Engineer: The target is a bacterial antibiotic biosynthesis monooxygenase: MSAVYRVDKFIVPDQAREEFWRNVRRTHAVLREQPGFLEEVLLERHSGPGRFNAVTIVKWASADDLAAARTAVEQAHRQIGFQPAEFFRTAGIEADLMNYVEVEA

The starting antibody Fv, with VH and VL each numbered sequentially, is: VH: EVQLVQSGAEVKKPGSSVKVSCKASGGTSSNPLSSWVRQAPGQGLEWMGAITLINGVTNYAQKFQGRVTITADESTSTAYMELSSLRSEDTAVYYCARILNFGELRMYWGQGTLVTVSS VL: NFMLTQPHSVSESPGKTVTISCTRSSGRNGLLDVQWYQQRPGSAPTTVIYEDSKRPSGVPDRFSGSIDSSSNSASLTISGLKTEDEADYYCQSYDFSKIHVIFGGGTKLTVL

A model of the two together, with the target as the first chain:
Amino acid sequence: MSAVYRVDKFIVPDQAREEFWRNVRRTHAVLREQPGFLEEVLLERHSGPGRFNAVTIVKWASADDLAAARTAVEQAHRQIGFQPAEFFRTAGIEADLMNYVEVEA
Amino acid sequence: EVQLVQSGAEVKKPGSSVKVSCKASGGTSSNPLSSWVRQAPGQGLEWMGAITLINGVTNYAQKFQGRVTITADESTSTAYMELSSLRSEDTAVYYCARILNFGELRMYWGQGTLVTVSS
Amino acid sequence: NFMLTQPHSVSESPGKTVTISCTRSSGRNGLLDVQWYQQRPGSAPTTVIYEDSKRPSGVPDRFSGSIDSSSNSASLTISGLKTEDEADYYCQSYDFSKIHVIFGGGTKLTVL
């Protein structure tokens, strides 16, 4: 099994920034406890012309571990009544969510 | 606004159980977290556990695991905390505390219920 | 779970400014979602700050809250200190991995 990187890219309006990162940090507290969690990186745009101003990266030992972690996060979100899609829509947040594999240099 | 009213003071013997109620009025959230916090004389606030009212999921502090049971009755907007195998060190004021949703973390407090455990 | 550490007591004269600290024991992510409660003797706690720095309606603007991510700590600052501010103060945050509520040990504020 090869490692899989979950890379989420966001366009976060200024007025939503504080609430966005609050919810990301809550979600990542769940992710750290999941089997196969290896690494995380939370990034905010420093400079450059691109549209995305926030990026979150999580490395998983396998695609199966990522899938199980997604189920665990969905369950945790239901427990606290958090609906990510509704939050993004209401706050005007755009998202590009994708899984990647590492390519040898 | 949200008001939390708790049941009255109780005097209990060691080894018995106590069940404290907390009735809410007001509030518009469907996903409130209802917590129980106690305070022994001269001591700080100690979280015991909580129930998420929409789905009934409970989370307990490790110290109270196995002795505390938190329940809720949605039809009466009432949460309950039952503590079993009481000891003298369980003498405390027991507070219910509630947030209306995780989008606004402002906590609302009940008036407190004194539980005295004496032999 | 992590712990929140507060000084046992602080004191200051009326009209002055006091700051109460609240430090998270585990240094993984910064401290976030911090509430502050005031408790006068014989009374239930009341919220003076929530979500790091927000004041509920009716709380005077001389109460302020802040986060210092470099020291993984939160602070409650009370300016223009009044004798009525003499109380116990608690910080509180969440361990969202377990949906647990974490309280600091409390700080007794004395106004001399």

Analyst: The structures and the changes in binding are all computed predictions, not measurements.

Engineer: The first trial pairs VL R28E in CDR-L1 with VL I99F in CDR-L3. What happens?

Analyst: Predicted affinity is higher, and this variant becomes the reference, the design to beat. VL I99 only grazes target Q79 and I80, whereas phenylalanine rests against both and reaches A76. VL E28 gives up the arginine's contact with target R32. Elsewhere, VH N59 gains a hydrogen bond to target Q79, and VL N29 loses one to target R32. The larger ring plausibly helps, but this trial alone cannot separate the mutations.

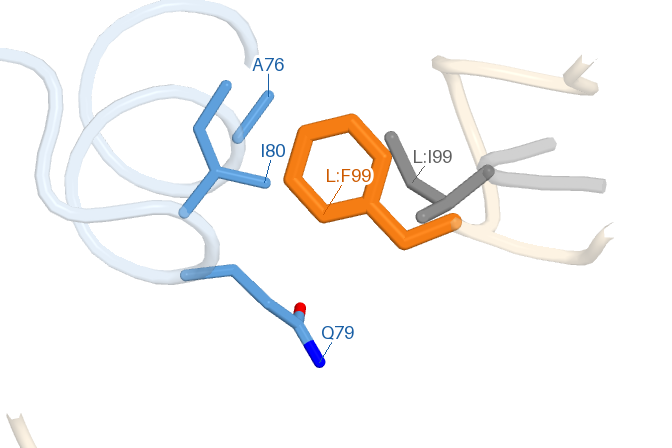
VL I99F beside target A76, Q79 and I80, with the old side chain gray, the new one orange and target residues blue. Throughout, dashed lines are the polar contacts of just the one model drawn; a bond that most other predictions lack is treated as absent in the text.

Engineer: With both carried forward, what about VH N55T and VL G30Y?

Analyst: Predicted affinity is about the same, so the reference stays. In CDR-H2, VH N55 hydrogen-bonds to the backbone of target R78, which threonine only brushes. Tyrosine at VL 30 engages target R32 hardly more than glycine does. VL N29 gains hydrogen bonds to target A29 and R32, while VL L32 loses its packing against target R26. These changes may offset one another.

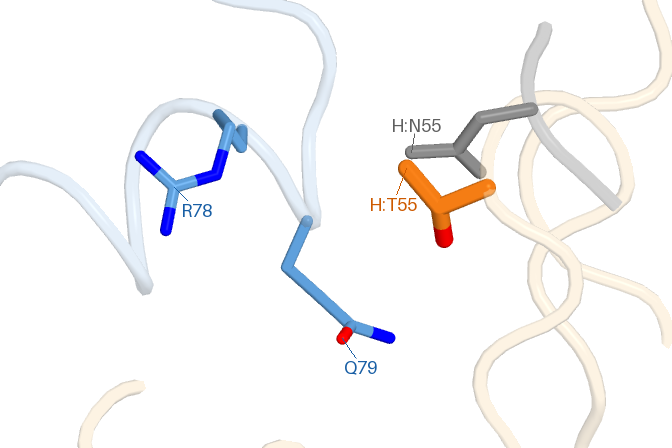
VH N55T with target R78 and Q79.

Engineer: And VL G30E alone?

Analyst: There is no appreciable change in predicted binding, and it is not kept. Glycine's faint contact with target R32 disappears, and the glutamate forms no lasting salt bridge in its place. New contacts from VH N59 to target Q79 and from VL N29 to target A29 bring no evident benefit.

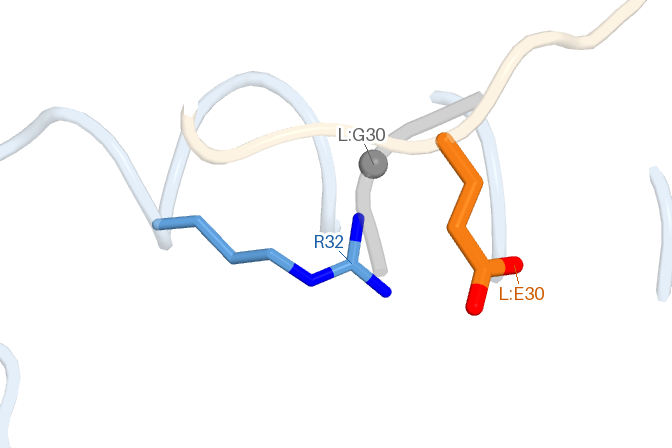
VL G30E with target R32.

Engineer: What does VL F96E do in CDR-L3?

Analyst: It causes a large predicted loss. The phenylalanine lies against target R26, and with glutamate the antibody cannot be placed reliably on the target. An acid might seem a natural partner for arginine, but arginine also offers a flat face and a hydrocarbon stem for a ring to lean on. Losing that packing is a possible cause.

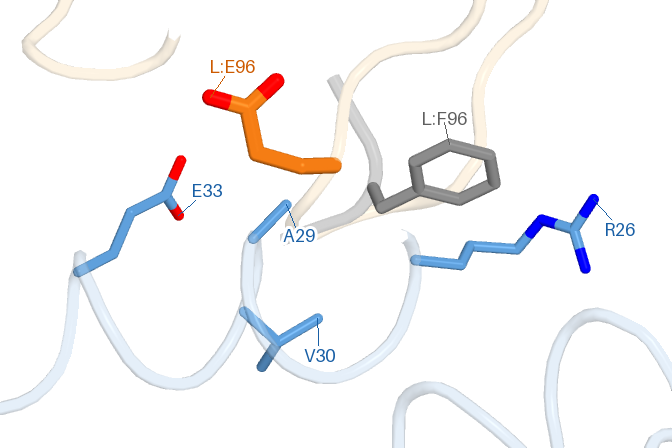
VL F96E with target R26, A29, V30 and E33.

Engineer: How does VL F96Y compare with the reference?

Analyst: Predicted affinity is much higher, making this the new reference. Tyrosine keeps the packing against target R26, adds a hydrogen bond to it and also meets target I80. The hydroxyl probably suits this spot because it supplies a polar partner without sacrificing the ring, and one side chain now links two helical stretches of the target.

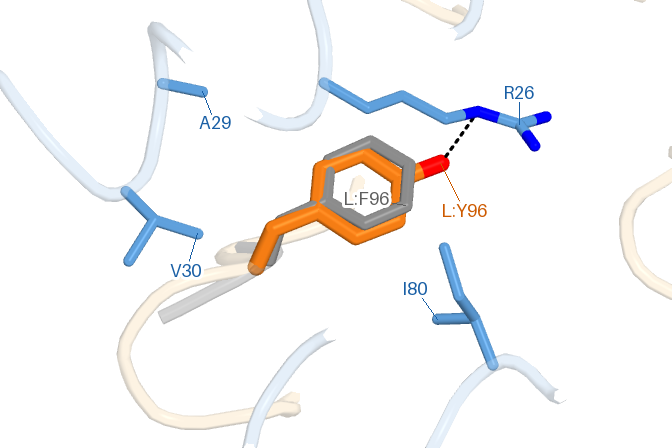
VL F96Y with target R26, A29, V30 and I80.

Engineer: Next come VH G103E in CDR-H3 and VL G30I. What is the result?

Analyst: Predicted binding stays level, and neither is retained. VH G103 hydrogen-bonds through its backbone to target R22. Glutamate loses that bond and sits near target E19, another negative charge. Meanwhile VL I30 settles against target R32 and VL N29 gains contacts with target A29 and R32, though VH F102 stops packing against target R26. Better CDR-L1 contact may be masking a cost in CDR-H3.

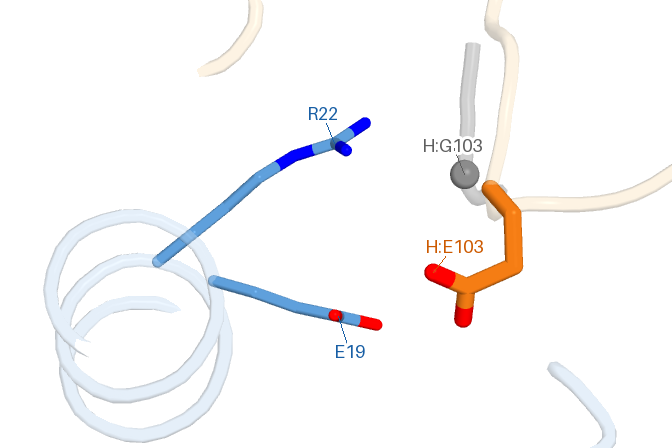
VH G103E with target E19 and R22.

Engineer: What about VL E28R together with VL L32P?

Analyst: That pair gives a predicted loss and is set aside. VL L32 lies along target R25 and R26, whereas proline holds no consistent contact. The restored VL R28 only skims target R32, which VL N29 now leans against. Proline removes leucine's reach and could also distort CDR-L1, though either mutation might contribute.

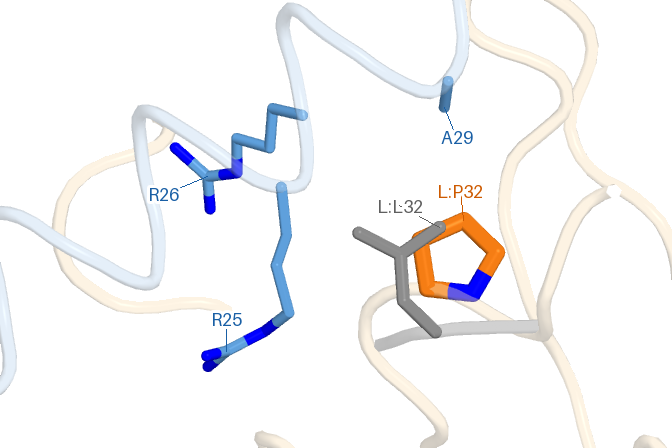
VL L32P with target R25, R26 and A29.

Engineer: And VL E28R by itself?

Analyst: Predicted affinity is essentially unchanged, so the reference keeps VL E28. The glutamate has no stable partner, while arginine packs against target R32 and hydrogen-bonds to its backbone, apparently to little effect. This points to VL L32P as the cause of the preceding loss, and to VL I99F as the source of the first trial's gain.

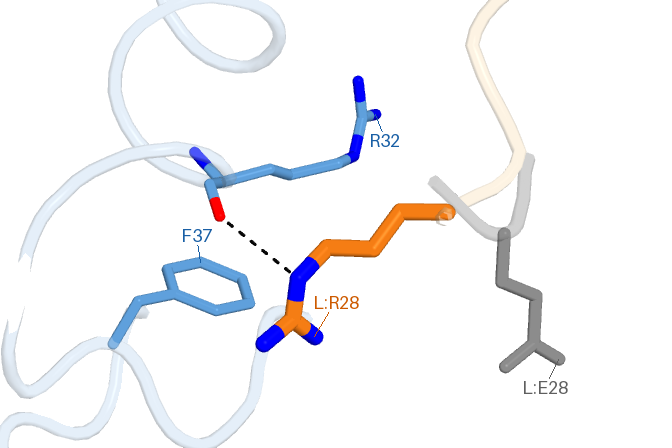
VL E28R with target R32 and F37.

Engineer: Back in CDR-L3, how does VL S97M fare?

Analyst: It brings a predicted gain and joins the reference. Serine contacts target E33, and methionine keeps that contact while extending to target V30. A long, flexible, nonpolar side chain seems well matched to this hydrophobic spot on the helix. Elsewhere, VH N31 gains a hydrogen bond to the backbone of target G81, VH T52 packs against target I80, and VL D33 against target R22.

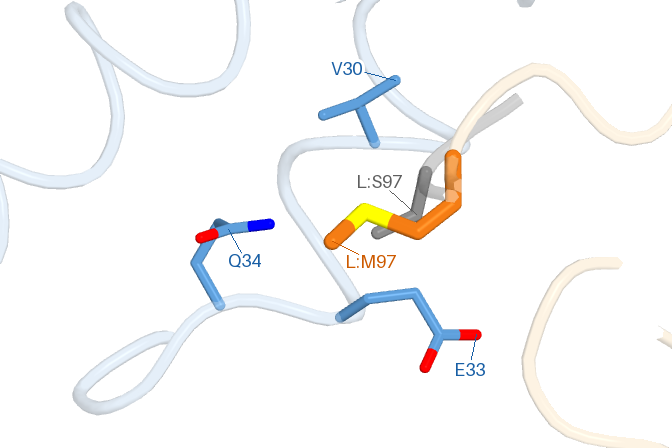
VL S97M with target V30, E33 and Q34.

Engineer: What follows from VH T52L in CDR-H2 with VL K54N in CDR-L2?

Analyst: Predicted affinity is lower, and the reference stands. Leucine preserves threonine's packing against target I80 but has no hydroxyl to bond with the backbone of target Q79. The shorter, neutral asparagine loses the salt bridge from VL K54 to target E18. VH V57 also comes away from target Q79. Each mutation removes a polar interaction, so neither can take the blame alone.

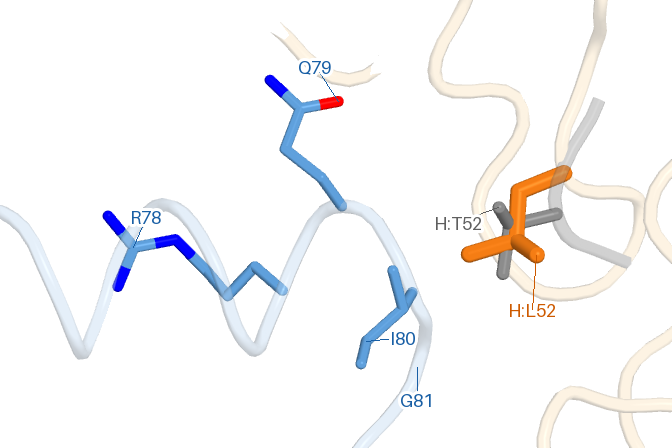
VH T52L with target R78, Q79, I80 and G81.

Engineer: What does VL M97I do?

Analyst: The result is a predicted loss, so methionine stays. Both side chains touch target V30 and E33, so the local contacts do not explain the difference, although VH T52 loses its packing against target I80. Isoleucine branches close to the backbone and may fit less comfortably than the flexible methionine.

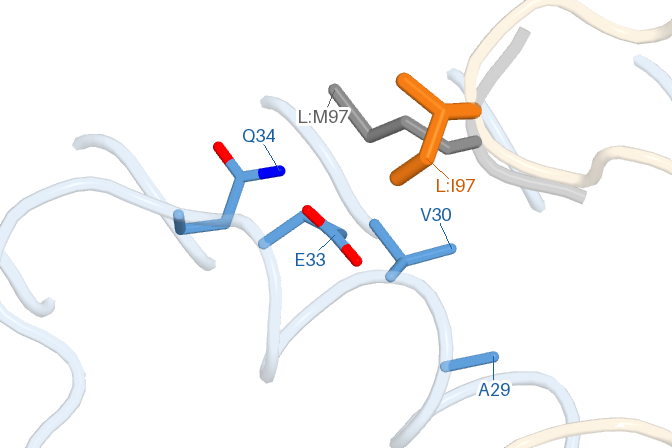
VL M97I with target A29, V30, E33 and Q34.

Engineer: How about VH T52S combined with VL Y96V?

Analyst: Predicted affinity falls sharply, and both are dropped. Valine sits against target A29 and V30, giving up tyrosine's hydrogen bond to target R26 and its packing with R26 and I80. VH S52 still touches target I80, with its hydrogen bond moving from the backbone of Q79 to that of I80. VH F102 and VL L32 both stop packing against target R26, and new VH contacts around target G81 and F82 do not compensate. The loosened hold on R26 is a likely cause, though the mutations are not separated.

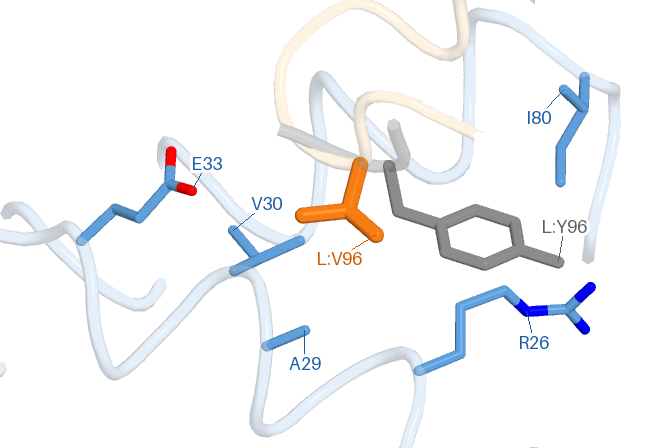
VL Y96V with target R26, A29, V30, E33 and I80.

Engineer: What happens with VL L32Q and VL F99Y?

Analyst: They give a large predicted loss, leaving the reference as it is. Where leucine rests against target R25 and R26, the more polar glutamine makes only glancing contact. VL Y99 keeps the ring's contacts with target Q79 and I80 and adds A76. VL D52 loses its salt bridge to target R22 and VL Y96 its contact with target I80, while VL N29 gains bonds to target A29 and R32. Losing the leucine fits the earlier proline result, but the added hydroxyl could also matter.

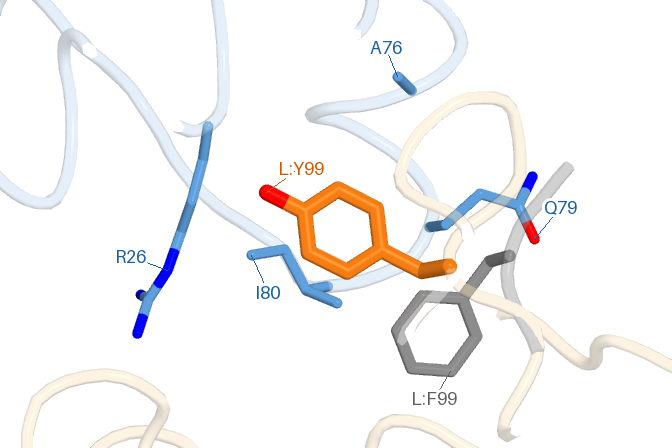
VL F99Y with target R26, A76, Q79 and I80.

Engineer: And VH F102L in CDR-H3 with VL Y96F?

Analyst: Predicted affinity is far lower, so neither is adopted. VL F96 lies against target R26 and A29 but lacks tyrosine's hydrogen bond and its contact with target I80. VH L102 keeps the backbone hydrogen bond to target R26 and the packing with I80, but trades packing against R26 for target F82. VH L33 and L105 pick up contacts, while VL F99 leaves target Q79. Since VL F96Y alone gives a large predicted gain, reversing it probably explains much of this.

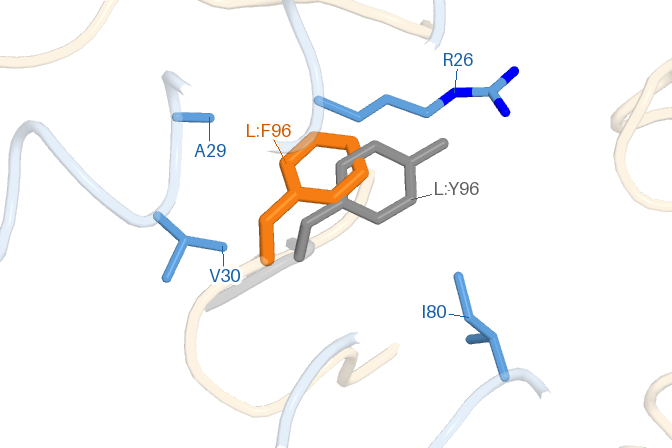
VL Y96F with target R26, A29, V30 and I80.

Engineer: In CDR-L1, what does VL N29S change?

Analyst: Predicted binding hardly moves, and the reference is unchanged. Asparagine only brushes target R32, while serine hydrogen-bonds to target E33 and the backbone of target A29. Such bonds may do little more than replace those the same groups would make with water.

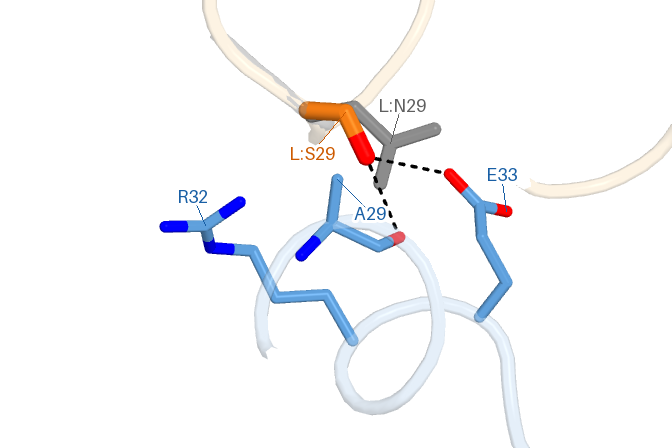
VL N29S with target A29, R32 and E33.

Engineer: What about VL N29Y with VL D33W?

Analyst: The predicted loss is large, and the pair is discarded. In the reference, VL D33 forms salt bridges with target R22 and R26, while VL N29 is marginal to the interface. The variant has no dependable bound arrangement, so its contacts are unknown. Replacing a small acid between two arginines with bulky tryptophan is a plausible cause, but the tyrosine cannot be cleared.

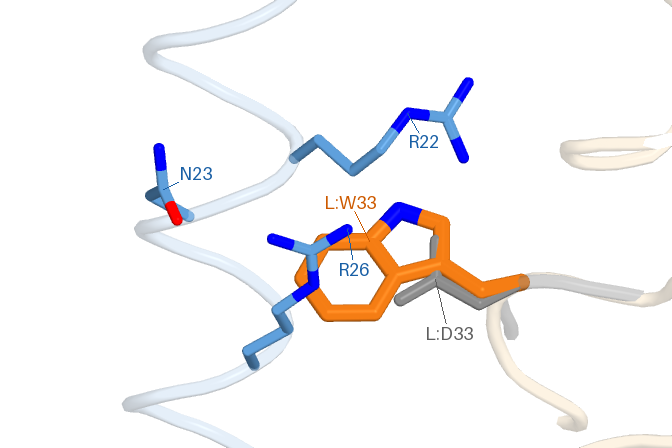
VL D33W, laid onto the reference's pose, with target R22, N23 and R26.

Engineer: How does VL Y96E fare?

Analyst: Predicted affinity is much lower, and tyrosine stays. The mutation removes the ring that meets target R26 and I80, along with the hydroxyl that bonds to R26, and no trustworthy placement emerges. As with VL F96E, negative charge appears to be no substitute for an aromatic side chain here.

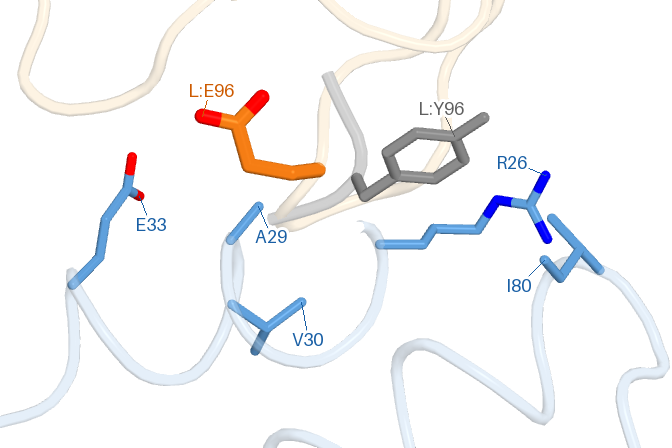
VL Y96E with target R26, A29, V30, E33 and I80.

Engineer: Which design is best overall?

Analyst: It is the reference carrying VL R28E, F96Y, S97M and I99F, with VH unchanged. Its predicted affinity is far higher than the starting antibody's, and its interface is modelled with confidence.

Its sequence is: VH: EVQLVQSGAEVKKPGSSVKVSCKASGGTSSNPLSSWVRQAPGQGLEWMGAITLINGVTNYAQKFQGRVTITADESTSTAYMELSSLRSEDTAVYYCARILNFGELRMYWGQGTLVTVSS VL: NFMLTQPHSVSESPGKTVTISCTRSSGENGLLDVQWYQQRPGSAPTTVIYEDSKRPSGVPDRFSGSIDSSSNSASLTISGLKTEDEADYYCQSYDYMKFHVIFGGGTKLTVL

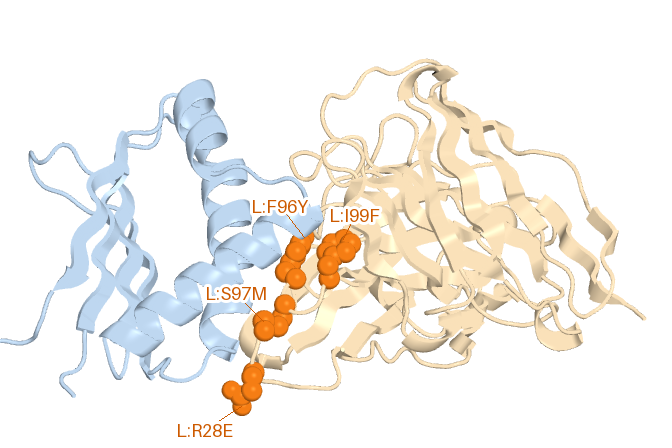
The whole final complex, with the target pale blue, the binder pale orange and the side chains that differ from the start as orange spheres.

Engineer: What does this target want from a binder?

Analyst: The predictions favor aromatic and nonpolar packing around target R26 and I80. The clearest preferences are in CDR-L3: tyrosine at VL 96, offering both a ring and a hydrogen bond to target R26, and methionine at VL 97, reaching target V30. Less directly, they favor phenylalanine at VL 99 against target Q79 and I80, and leucine at VL 32 along target R25 and R26.

Around that core, the modelled interface pairs charges. VL D33, E51 and D52 surround target R22, with D33 also bridging to target R26, and VL K54 meets target E18. VH F102 packs against target R26 and I80, while the small polar side chains of VH N31, T52, N55 and N59 hydrogen-bond to the target stretch from R78 to G81. These look worth preserving, though none is tested by a single mutation.

The predictions disfavor glutamate or loss of the tyrosine at VL 96, and isoleucine at VL 97. They also disfavor the paired mutations that remove VL L32, put tryptophan at VL 33, or strip the polar contacts from VH 52 and VL 54. VL 28 to 30 accept several substitutions, but extra contacts there bring no clear predicted gain.